Designing a nanobody against ribosomal protein uL29

A phenylalanine juts from a helix of the target, with a second one a turn away and charged side chains on either flank. The target is large ribosomal subunit protein uL29 from unclassified Elusimicrobiota, and the binder is a nanobody. Every structure and outcome here is a computer prediction, untested in the laboratory.

Target sequence: MQFKGQDRAAVRQLPEKELQAQLKETEEKLFKLKFSNSITPLKNGHEIAHLRKHRARLLTWIRQKNIKGAARA

Starting nanobody: QVQLQESGGGLVQAGGSLRLSCAASGYTFSTLYLGWYRQAPGKEREFVAAISRDGSPEYADSVKGRFTISRDNAKNTVYLQMNSLKPEDTAVYYCAAFLFRGPSDYDYWGQGTQVTVSS

In silico complex, binder last:
Amino acid sequence: MQFKGQDRAAVRQLPEKELQAQLKETEEKLFKLKFSNSITPLKNGHEIAHLRKHRARLLTWIRQKNIKGAARA
Amino acid sequence: QVQLQESGGGLVQAGGSLRLSCAASGYTFSTLYLGWYRQAPGKEREFVAAISRDGSPEYADSVKGRFTISRDNAKNTVYLQMNSLKPEDTAVYYCAAFLFRGPSDYDYWGQGTQVTVSS
């Protein structure tokens, strides 16, 4: 599942501030799915798994920008 | 790890009110997503209410307009104000926390507090 037609390559290029905003949005989506789907069998388990993967990518891309932007800071 | 302790349960007449509290410890409270679930005898645990880190609430349809979730980050506590209680609200109420930590996410649960609504 992809985020509303957004291309991964395009998202990867966003500035850190926008990556952080997408991270927050992804975490909010995971939160809502976890609570609405939490005790029943995985009705939307594939969506949860895809959001977890997207969150992991965002964390990696943010870390990469921090390494390049911070240099030795 | 996150530790959750519920309180405020008890016996109440239909139409009455109770406020549940859940004290959290073991991690930075402001980073937690928090919620309440309930389980009646012979039924599956069901979602009641949840509150995000910025205070945005969500409710199950069966409790909208009657229950209010809130959080007090200074007291490390999440609350469930339950008004207009009905016998079908009778259940053990569990506090839950959801935490993002690095690449992982985690769920934590309290021990539960009994709410009994008599007709």

Residues are numbered sequentially along each chain, without an antibody numbering scheme. The phenylalanine is target F35, and its neighbour is F31. At the start, binder Y33, Y37, F47, A50 and F98 lie against one or both, while binder F100 rests on target E27, L30 and R55. Binder R53, E58, D105 and D107 form salt bridges with target E27, K32, R52 and K34, respectively. Each trial changes the working design, meaning the best nanobody so far, and is judged against it.

1. Q: What does S52I+G102Y+P103Y do to the starting nanobody? A: The predicted effect is strongly negative, and the changes are dropped. Beforehand, S52 in CDR2 grazes target E28 and F31, while in CDR3 the G102 backbone hydrogen-bonds to target R55 and P103 brushes target R55 and L59. The variant cannot be placed reliably on the target. Two bulky rings may crowd the loop tip, though the isoleucine could also contribute.

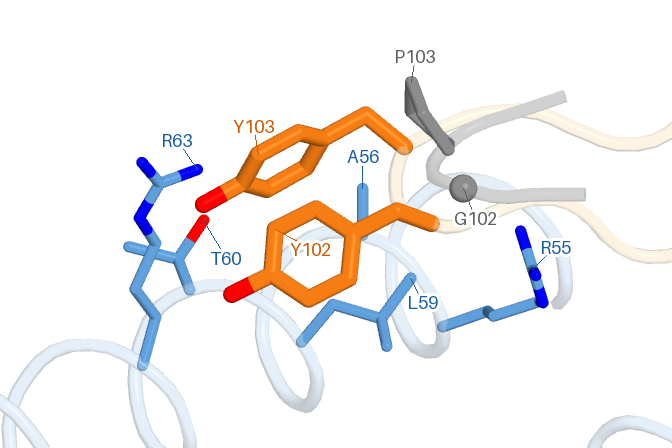
G102Y+P103Y near target R55, L59 and R63, with old side chains gray, new ones orange and target residues blue. Throughout, dashed lines are the polar contacts of just the one model drawn; a bond that most other predictions lack is treated as absent in the text.

2. Q: How does Y33F+E58L+P103G fare? A: Its predicted effect is positive, and it becomes the working design. Without its hydroxyl, CDR1 residue 33 loses its hydrogen bond and packing with target E28 but stays against target F31. In CDR2, L58 gives up the salt bridge to target K32 and finds no lasting partner. G103 skims the target as the proline does. These contacts do not explain the gain, and no single change can be credited.

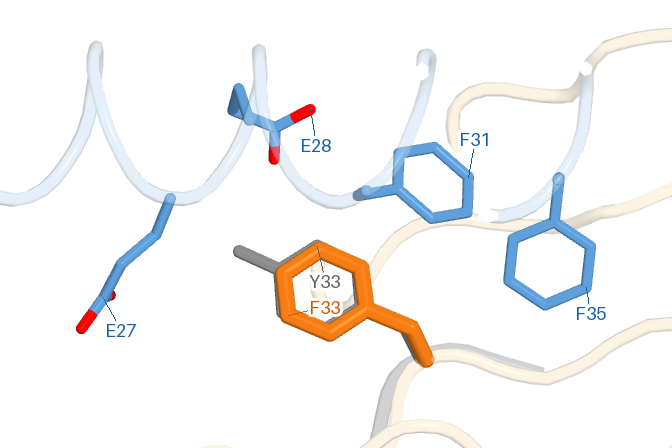
Y33F beside target E28, F31 and F35.

3. Q: What follows from L32Y+P57T+Y106G? A: The predicted effect is large and negative, so the working design stands. These residues, one in each CDR, have no stable target contact to lose, yet no convincing complex emerges. One or more may help the loops hold their shape.

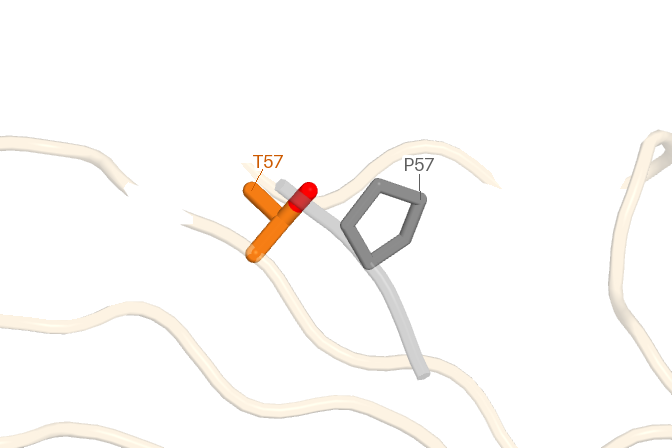
P57T, with no target residue close enough to draw.

4. Q: What happens when F98Y+F100Y adds a hydroxyl to two CDR3 rings? A: The predicted effect is negative, and the pair is set aside. F98 lies against target L30, F31, K34 and F35, whereas Y98 keeps K34 and F35 and hydrogen-bonds to target R55. Residue 100 trades target E27 and L30 for L59. The nanobody shifts, gaining a salt bridge from its D54 to target K24 but losing the bond from its G102 backbone to target R55. A hydroxyl's need for a polar partner may drive the move.

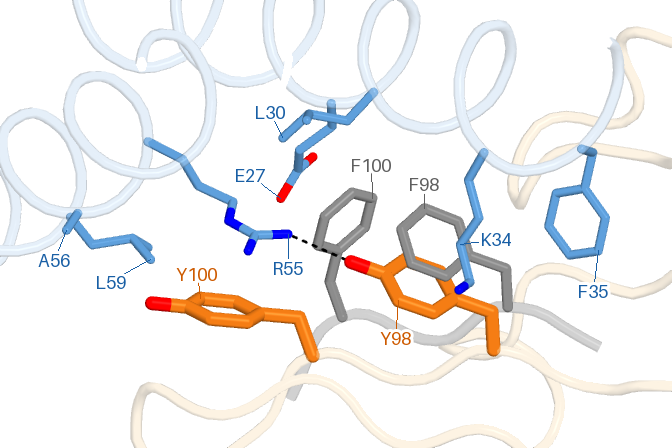
F98Y+F100Y among target L30, K34, F35, R55 and L59.

5. Q: How does L34Q+I51F+F100D compare? A: It has a strongly negative predicted effect and is discarded. Binder L34 and I51 only brush target F35 and F31, respectively, while binder F100 covers target E27, L30 and R55. The variant has no dependable placement. Aspartate would remove that nonpolar cover and bring a like charge near target E27, and the other changes may disturb the nanobody's fold.

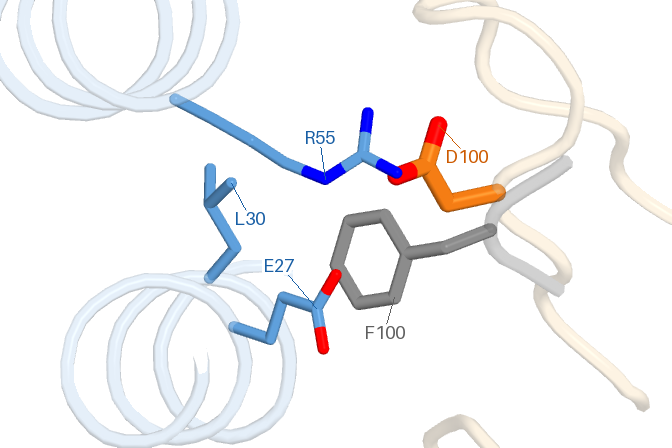
F100D laid onto the earlier design's pose, near target E27, L30 and R55.

6. Q: What comes of I51M+F98Q? A: The predicted effect is sharply negative, and neither change is kept. Q98 still reaches target F31, K34 and F35, even hydrogen-bonding to K34, but no longer meets L30. M51 loses a faint contact with target F31, and binder Y37, A50 and S52 each lose packing. A polar amide probably suits this largely nonpolar patch poorly, although its effect is not isolated.

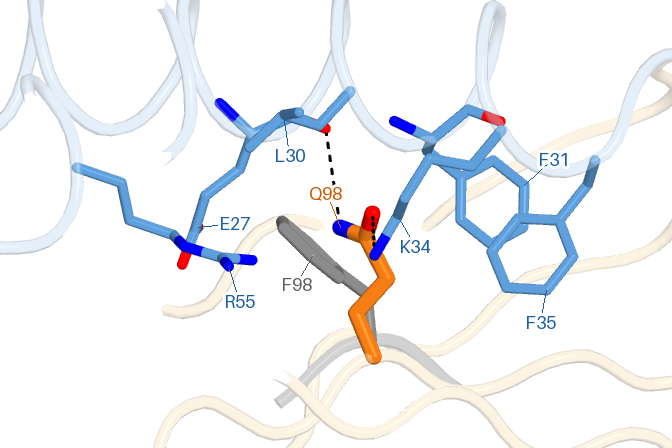
F98Q near target L30, F31, K34 and F35, with the old binder laid onto the new pose.

7. Q: Where does F100Y+G103R+D105F lead? A: It leads to a strongly negative predicted effect, leaving the working design as it is. R103 gains packing against target L59, but Y100 loses target L30, and F105 exchanges the salt bridge with target R52 for contact with target K34. Binder F98 also comes away from target F31 and K34. New bonds from binder R53 to target K24 and E28 apparently cannot make up for these losses.

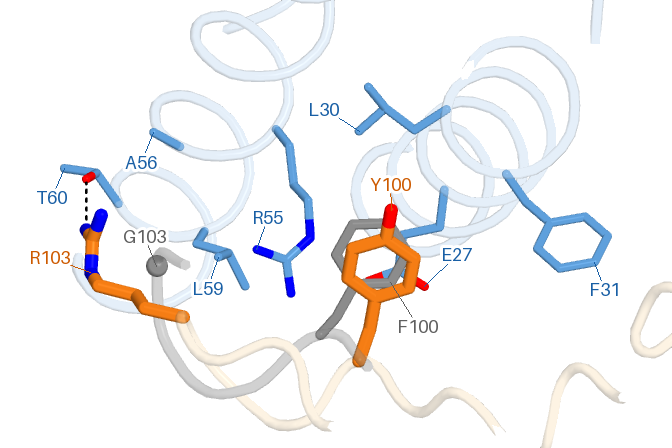
F100Y+G103R beside target E27, L30, R55 and L59.

8. Q: What does F98Y+F100L do? A: The predicted effect is positive, and both changes enter the working design. Y98 retains target L30, F31, K34 and F35. L100 keeps target E27 and R55 while letting go of L30, and binder D105 adds packing against target R52. This variant differs from that of trial 4 only at position 100, so alongside Y98, leucine is favored over tyrosine there. The smaller, nonpolar side chain may fit without displacing the loop.

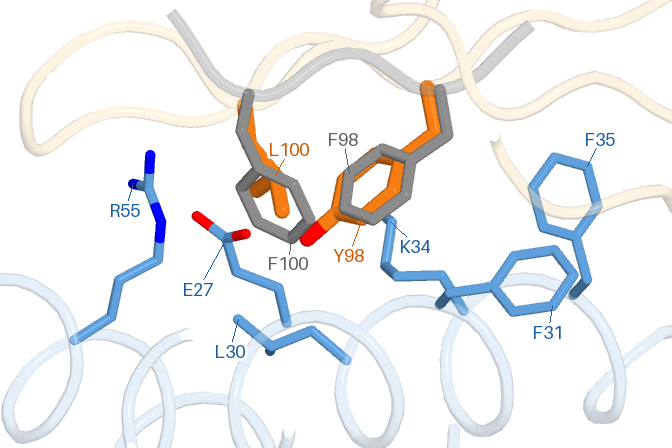
F98Y+F100L among target E27, L30, F31, K34, F35 and R55.

9. Q: How does L100H+R101D+G102V turn out? A: The predicted effect is heavily negative, and nothing carries forward. In the working design, all three residues meet target R55: L100 by packing, R101 glancingly and G102 through a backbone hydrogen bond. The variant finds no clear position. Histidine adds polarity, and valine may resist a backbone shape that glycine adopts easily.

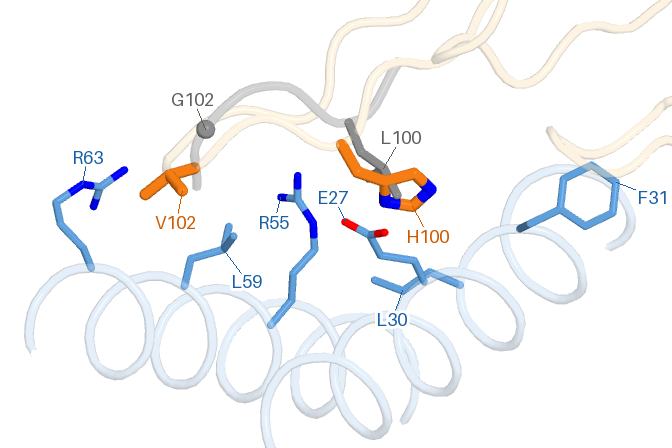
L100H+G102V near target E27, L30, R55 and L59.

10. Q: What about L100E+S104D, which puts two acids in CDR3? A: A strongly negative predicted effect rules it out. The contacts at stake are those of L100 with target E27 and R55, and a hydrogen bond from the S104 backbone to that arginine. No trustworthy complex results. Acids might attract the arginine, but repulsion from target E27 and the cost of burying charge plausibly weigh more.

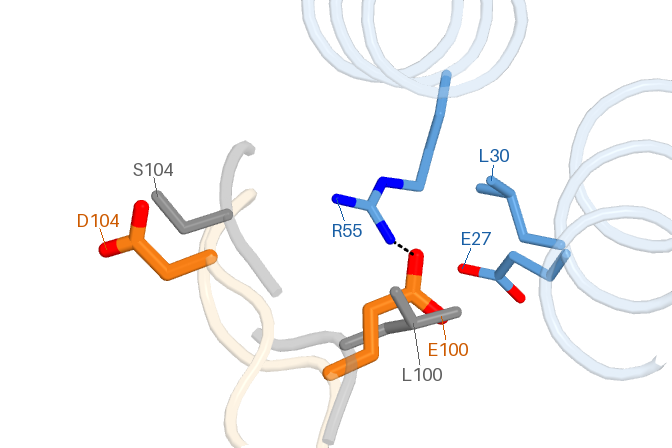
L100E+S104D beside target E27, L30 and R55.

11. Q: What results from R53Y+L100T+D105I? A: The predicted effect is negative by a wide margin, and the working design is retained. Uncharged replacements cannot make the salt bridges from R53 to target E27 and from D105 to target R52, and threonine offers less nonpolar surface than leucine. With the new geometry uncertain, any of these losses could be responsible.

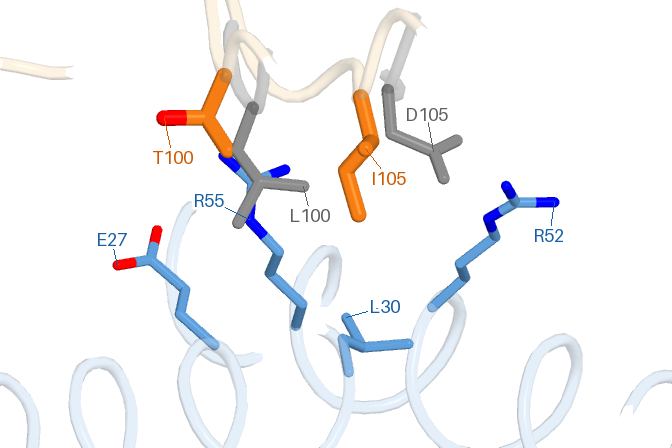
L100T+D105I near target E27, L30, R52 and R55.

12. Q: How does the design respond to L100R+R101W? A: The predicted effect is strongly negative, so both changes are dropped. Arginine at 100 would put a positive charge where leucine lies against target R55, and tryptophan adds bulk where R101 only skims that residue. Repulsion or crowding is plausible, but the variant's placement is too uncertain to tell.

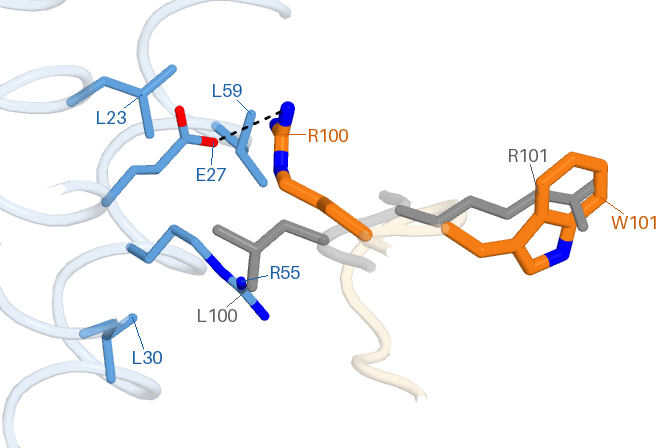
L100R+R101W among target L23, E27, L30, R55 and L59.

13. Q: What is the effect of S52D+Y98L+L100F? A: It is predicted to be positive, giving a new working design. L98 holds target F31, K34 and F35, while the restored F100 takes over the contact with target L30. D52 stays against target F31 but replaces serine's hydrogen bond to target E28 with a close approach of like charges, normally a cost. Salt bridges appear from binder D54 to target K24 and from binder D105 to target K34. These and the repacking may offset the repulsion, so D52 itself need not be helpful.

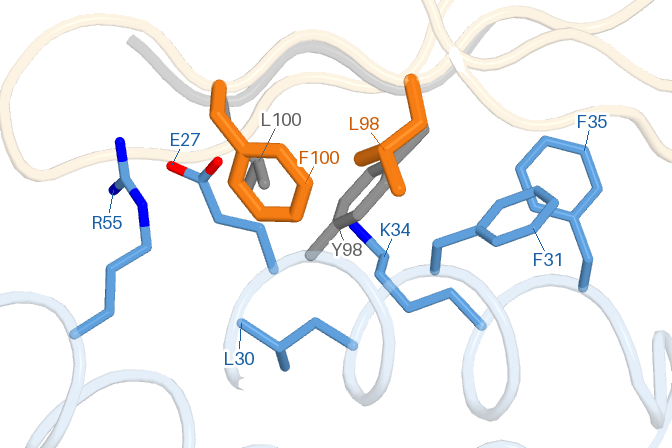
Y98L+L100F among target E27, L30, F31, K34, F35 and R55.

14. Q: How does F100V+R101Y fare? A: Its predicted effect is sharply negative, and it is not adopted. F100 spans target E27, L30 and R55, whereas R101 hardly reaches the target. No reliable arrangement is found for the variant. Valine may be too short to replace the ring, though the tyrosine could share the blame.

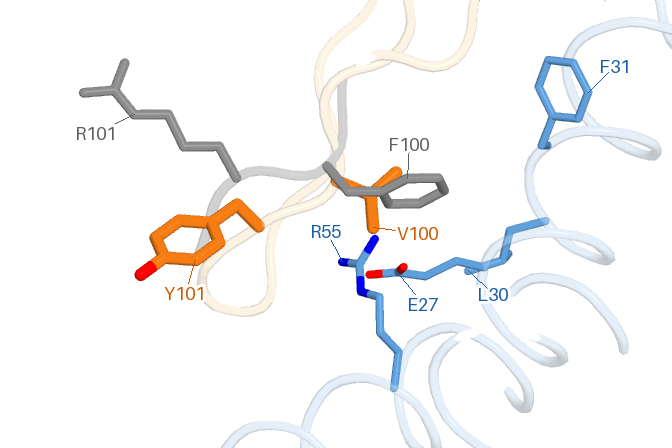
F100V+R101Y beside target E27, L30, F31 and R55.

15. Q: What follows from F33Y+D105L+D107S? A: The predicted effect is large and negative, and the working design stands. F33 rests on target F31, D105 pairs with target K34 and R52, and D107 also pairs with that lysine. The variant yields no credible complex. Since the starting nanobody accommodates Y33, losing the two acids is the likelier cause.

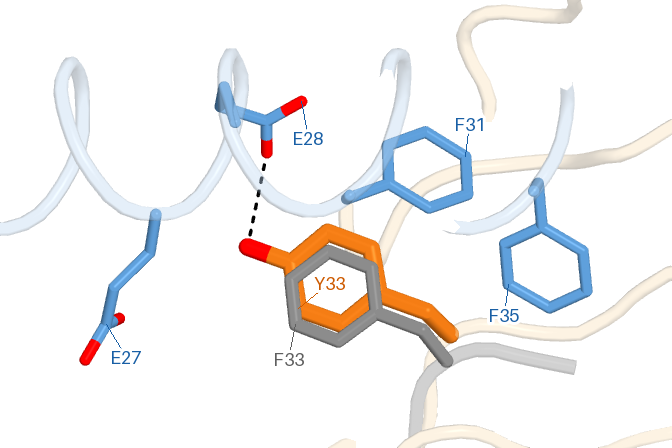
F33Y near target E28, F31 and F35.

16. Q: What does G35R+F100V+G103P bring? A: It brings a strongly negative predicted effect and is discarded. Binder G35 lightly touches target F35, probably leaving little room for arginine. Valine shortens the side chain facing target E27, L30 and R55, while proline restores the starting residue at 103. The variant's position is unresolved, so these effects cannot be separated.

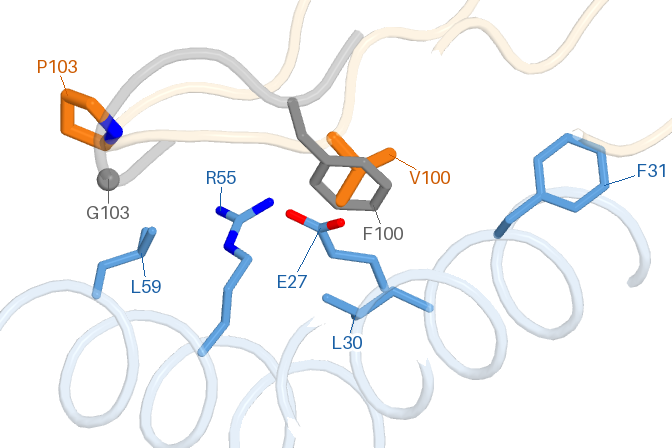
F100V+G103P beside target E27, L30, R55 and L59.

17. Q: How does F33R+D54K+F100Y compare? A: The predicted effect is heavily negative, and none of the changes stays. Arginine replaces a ring lying on target F31, lysine reverses the charge paired with target K24, and tyrosine adds a hydroxyl near target L30. Each could be costly, but there is no dependable model of the new contacts.

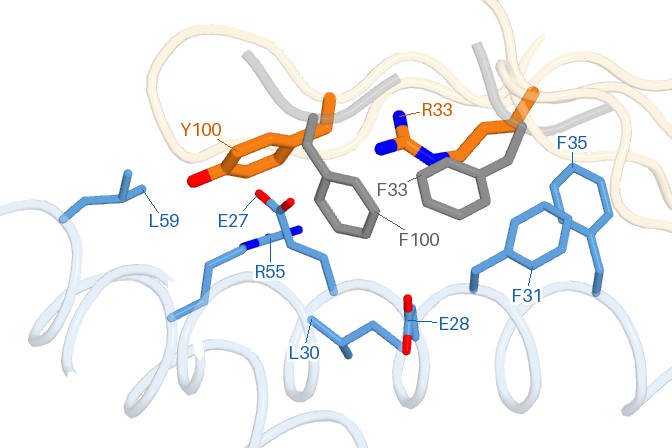
F33R+F100Y among target E27, E28, L30, F31 and R55.

18. Q: What happens with D52Y+F100M? A: The predicted effect is strongly negative, so the working design is unchanged. Y52 leaves target E28 and F31 for K24 and E27, hydrogen-bonding to the latter, and M100 keeps only target R55. The nanobody moves: its F47 loses target F35 and S36, and its Y37 loses a hydrogen bond to the target K34 backbone. Relief of the like-charge contact and some new packing seem insufficient to repay these losses.

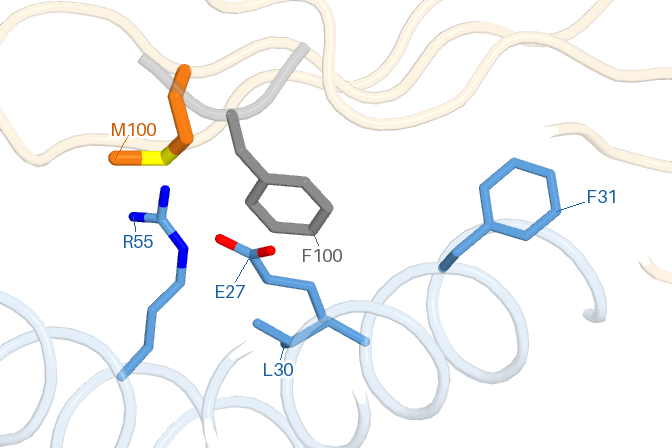
F100M near target E27, L30, F31 and R55.

The best design overall comes from trial 13. It carries Y33F+S52D+E58L+F98L+P103G, whose combined predicted effect relative to the start is strongly positive, although confidence in the modelled interface is only moderate.

Final nanobody: QVQLQESGGGLVQAGGSLRLSCAASGYTFSTLFLGWYRQAPGKEREFVAAIDRDGSPLYADSVKGRFTISRDNAKNTVYLQMNSLKPEDTAVYYCAALLFRGGSDYDYWGQGTQVTVSS

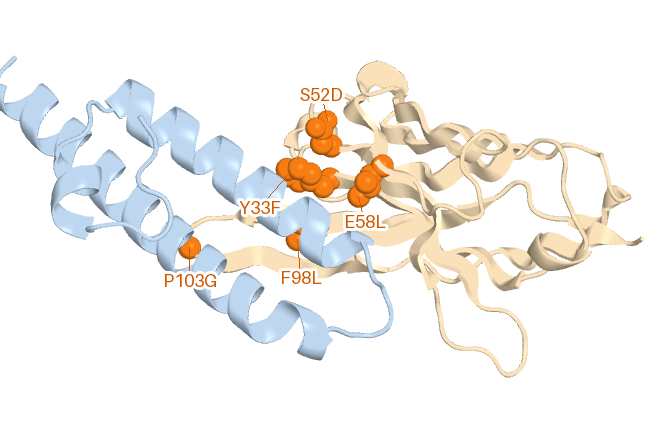
The final complex, with the target pale blue, the binder pale orange and side chains that differ from the start as orange spheres.

The predictions favor a nonpolar cover over target F31 and F35, supplied by binder F33, A50 and L98 together with framework Y37 and F47. Position 98 accommodates phenylalanine, tyrosine or leucine, depending on its partner at 100. Position 100 does best with phenylalanine or leucine against target E27 and R55. Every variant with another residue there fares worse, though always alongside other changes.

Around this center, the favored designs match the target's charges: binder R53 with target E27, binder D54 with target K24, and the acids at binder 105 and 107 with target R52 and K34. They also keep binder G102, whose backbone bonds to target R55. The predictions argue against charged or strongly polar side chains at 33, 98 and 100, added bulk at the CDR3 tip, and removal of the CDR3 acids. They also counsel care with loop residues that make no target contact at all.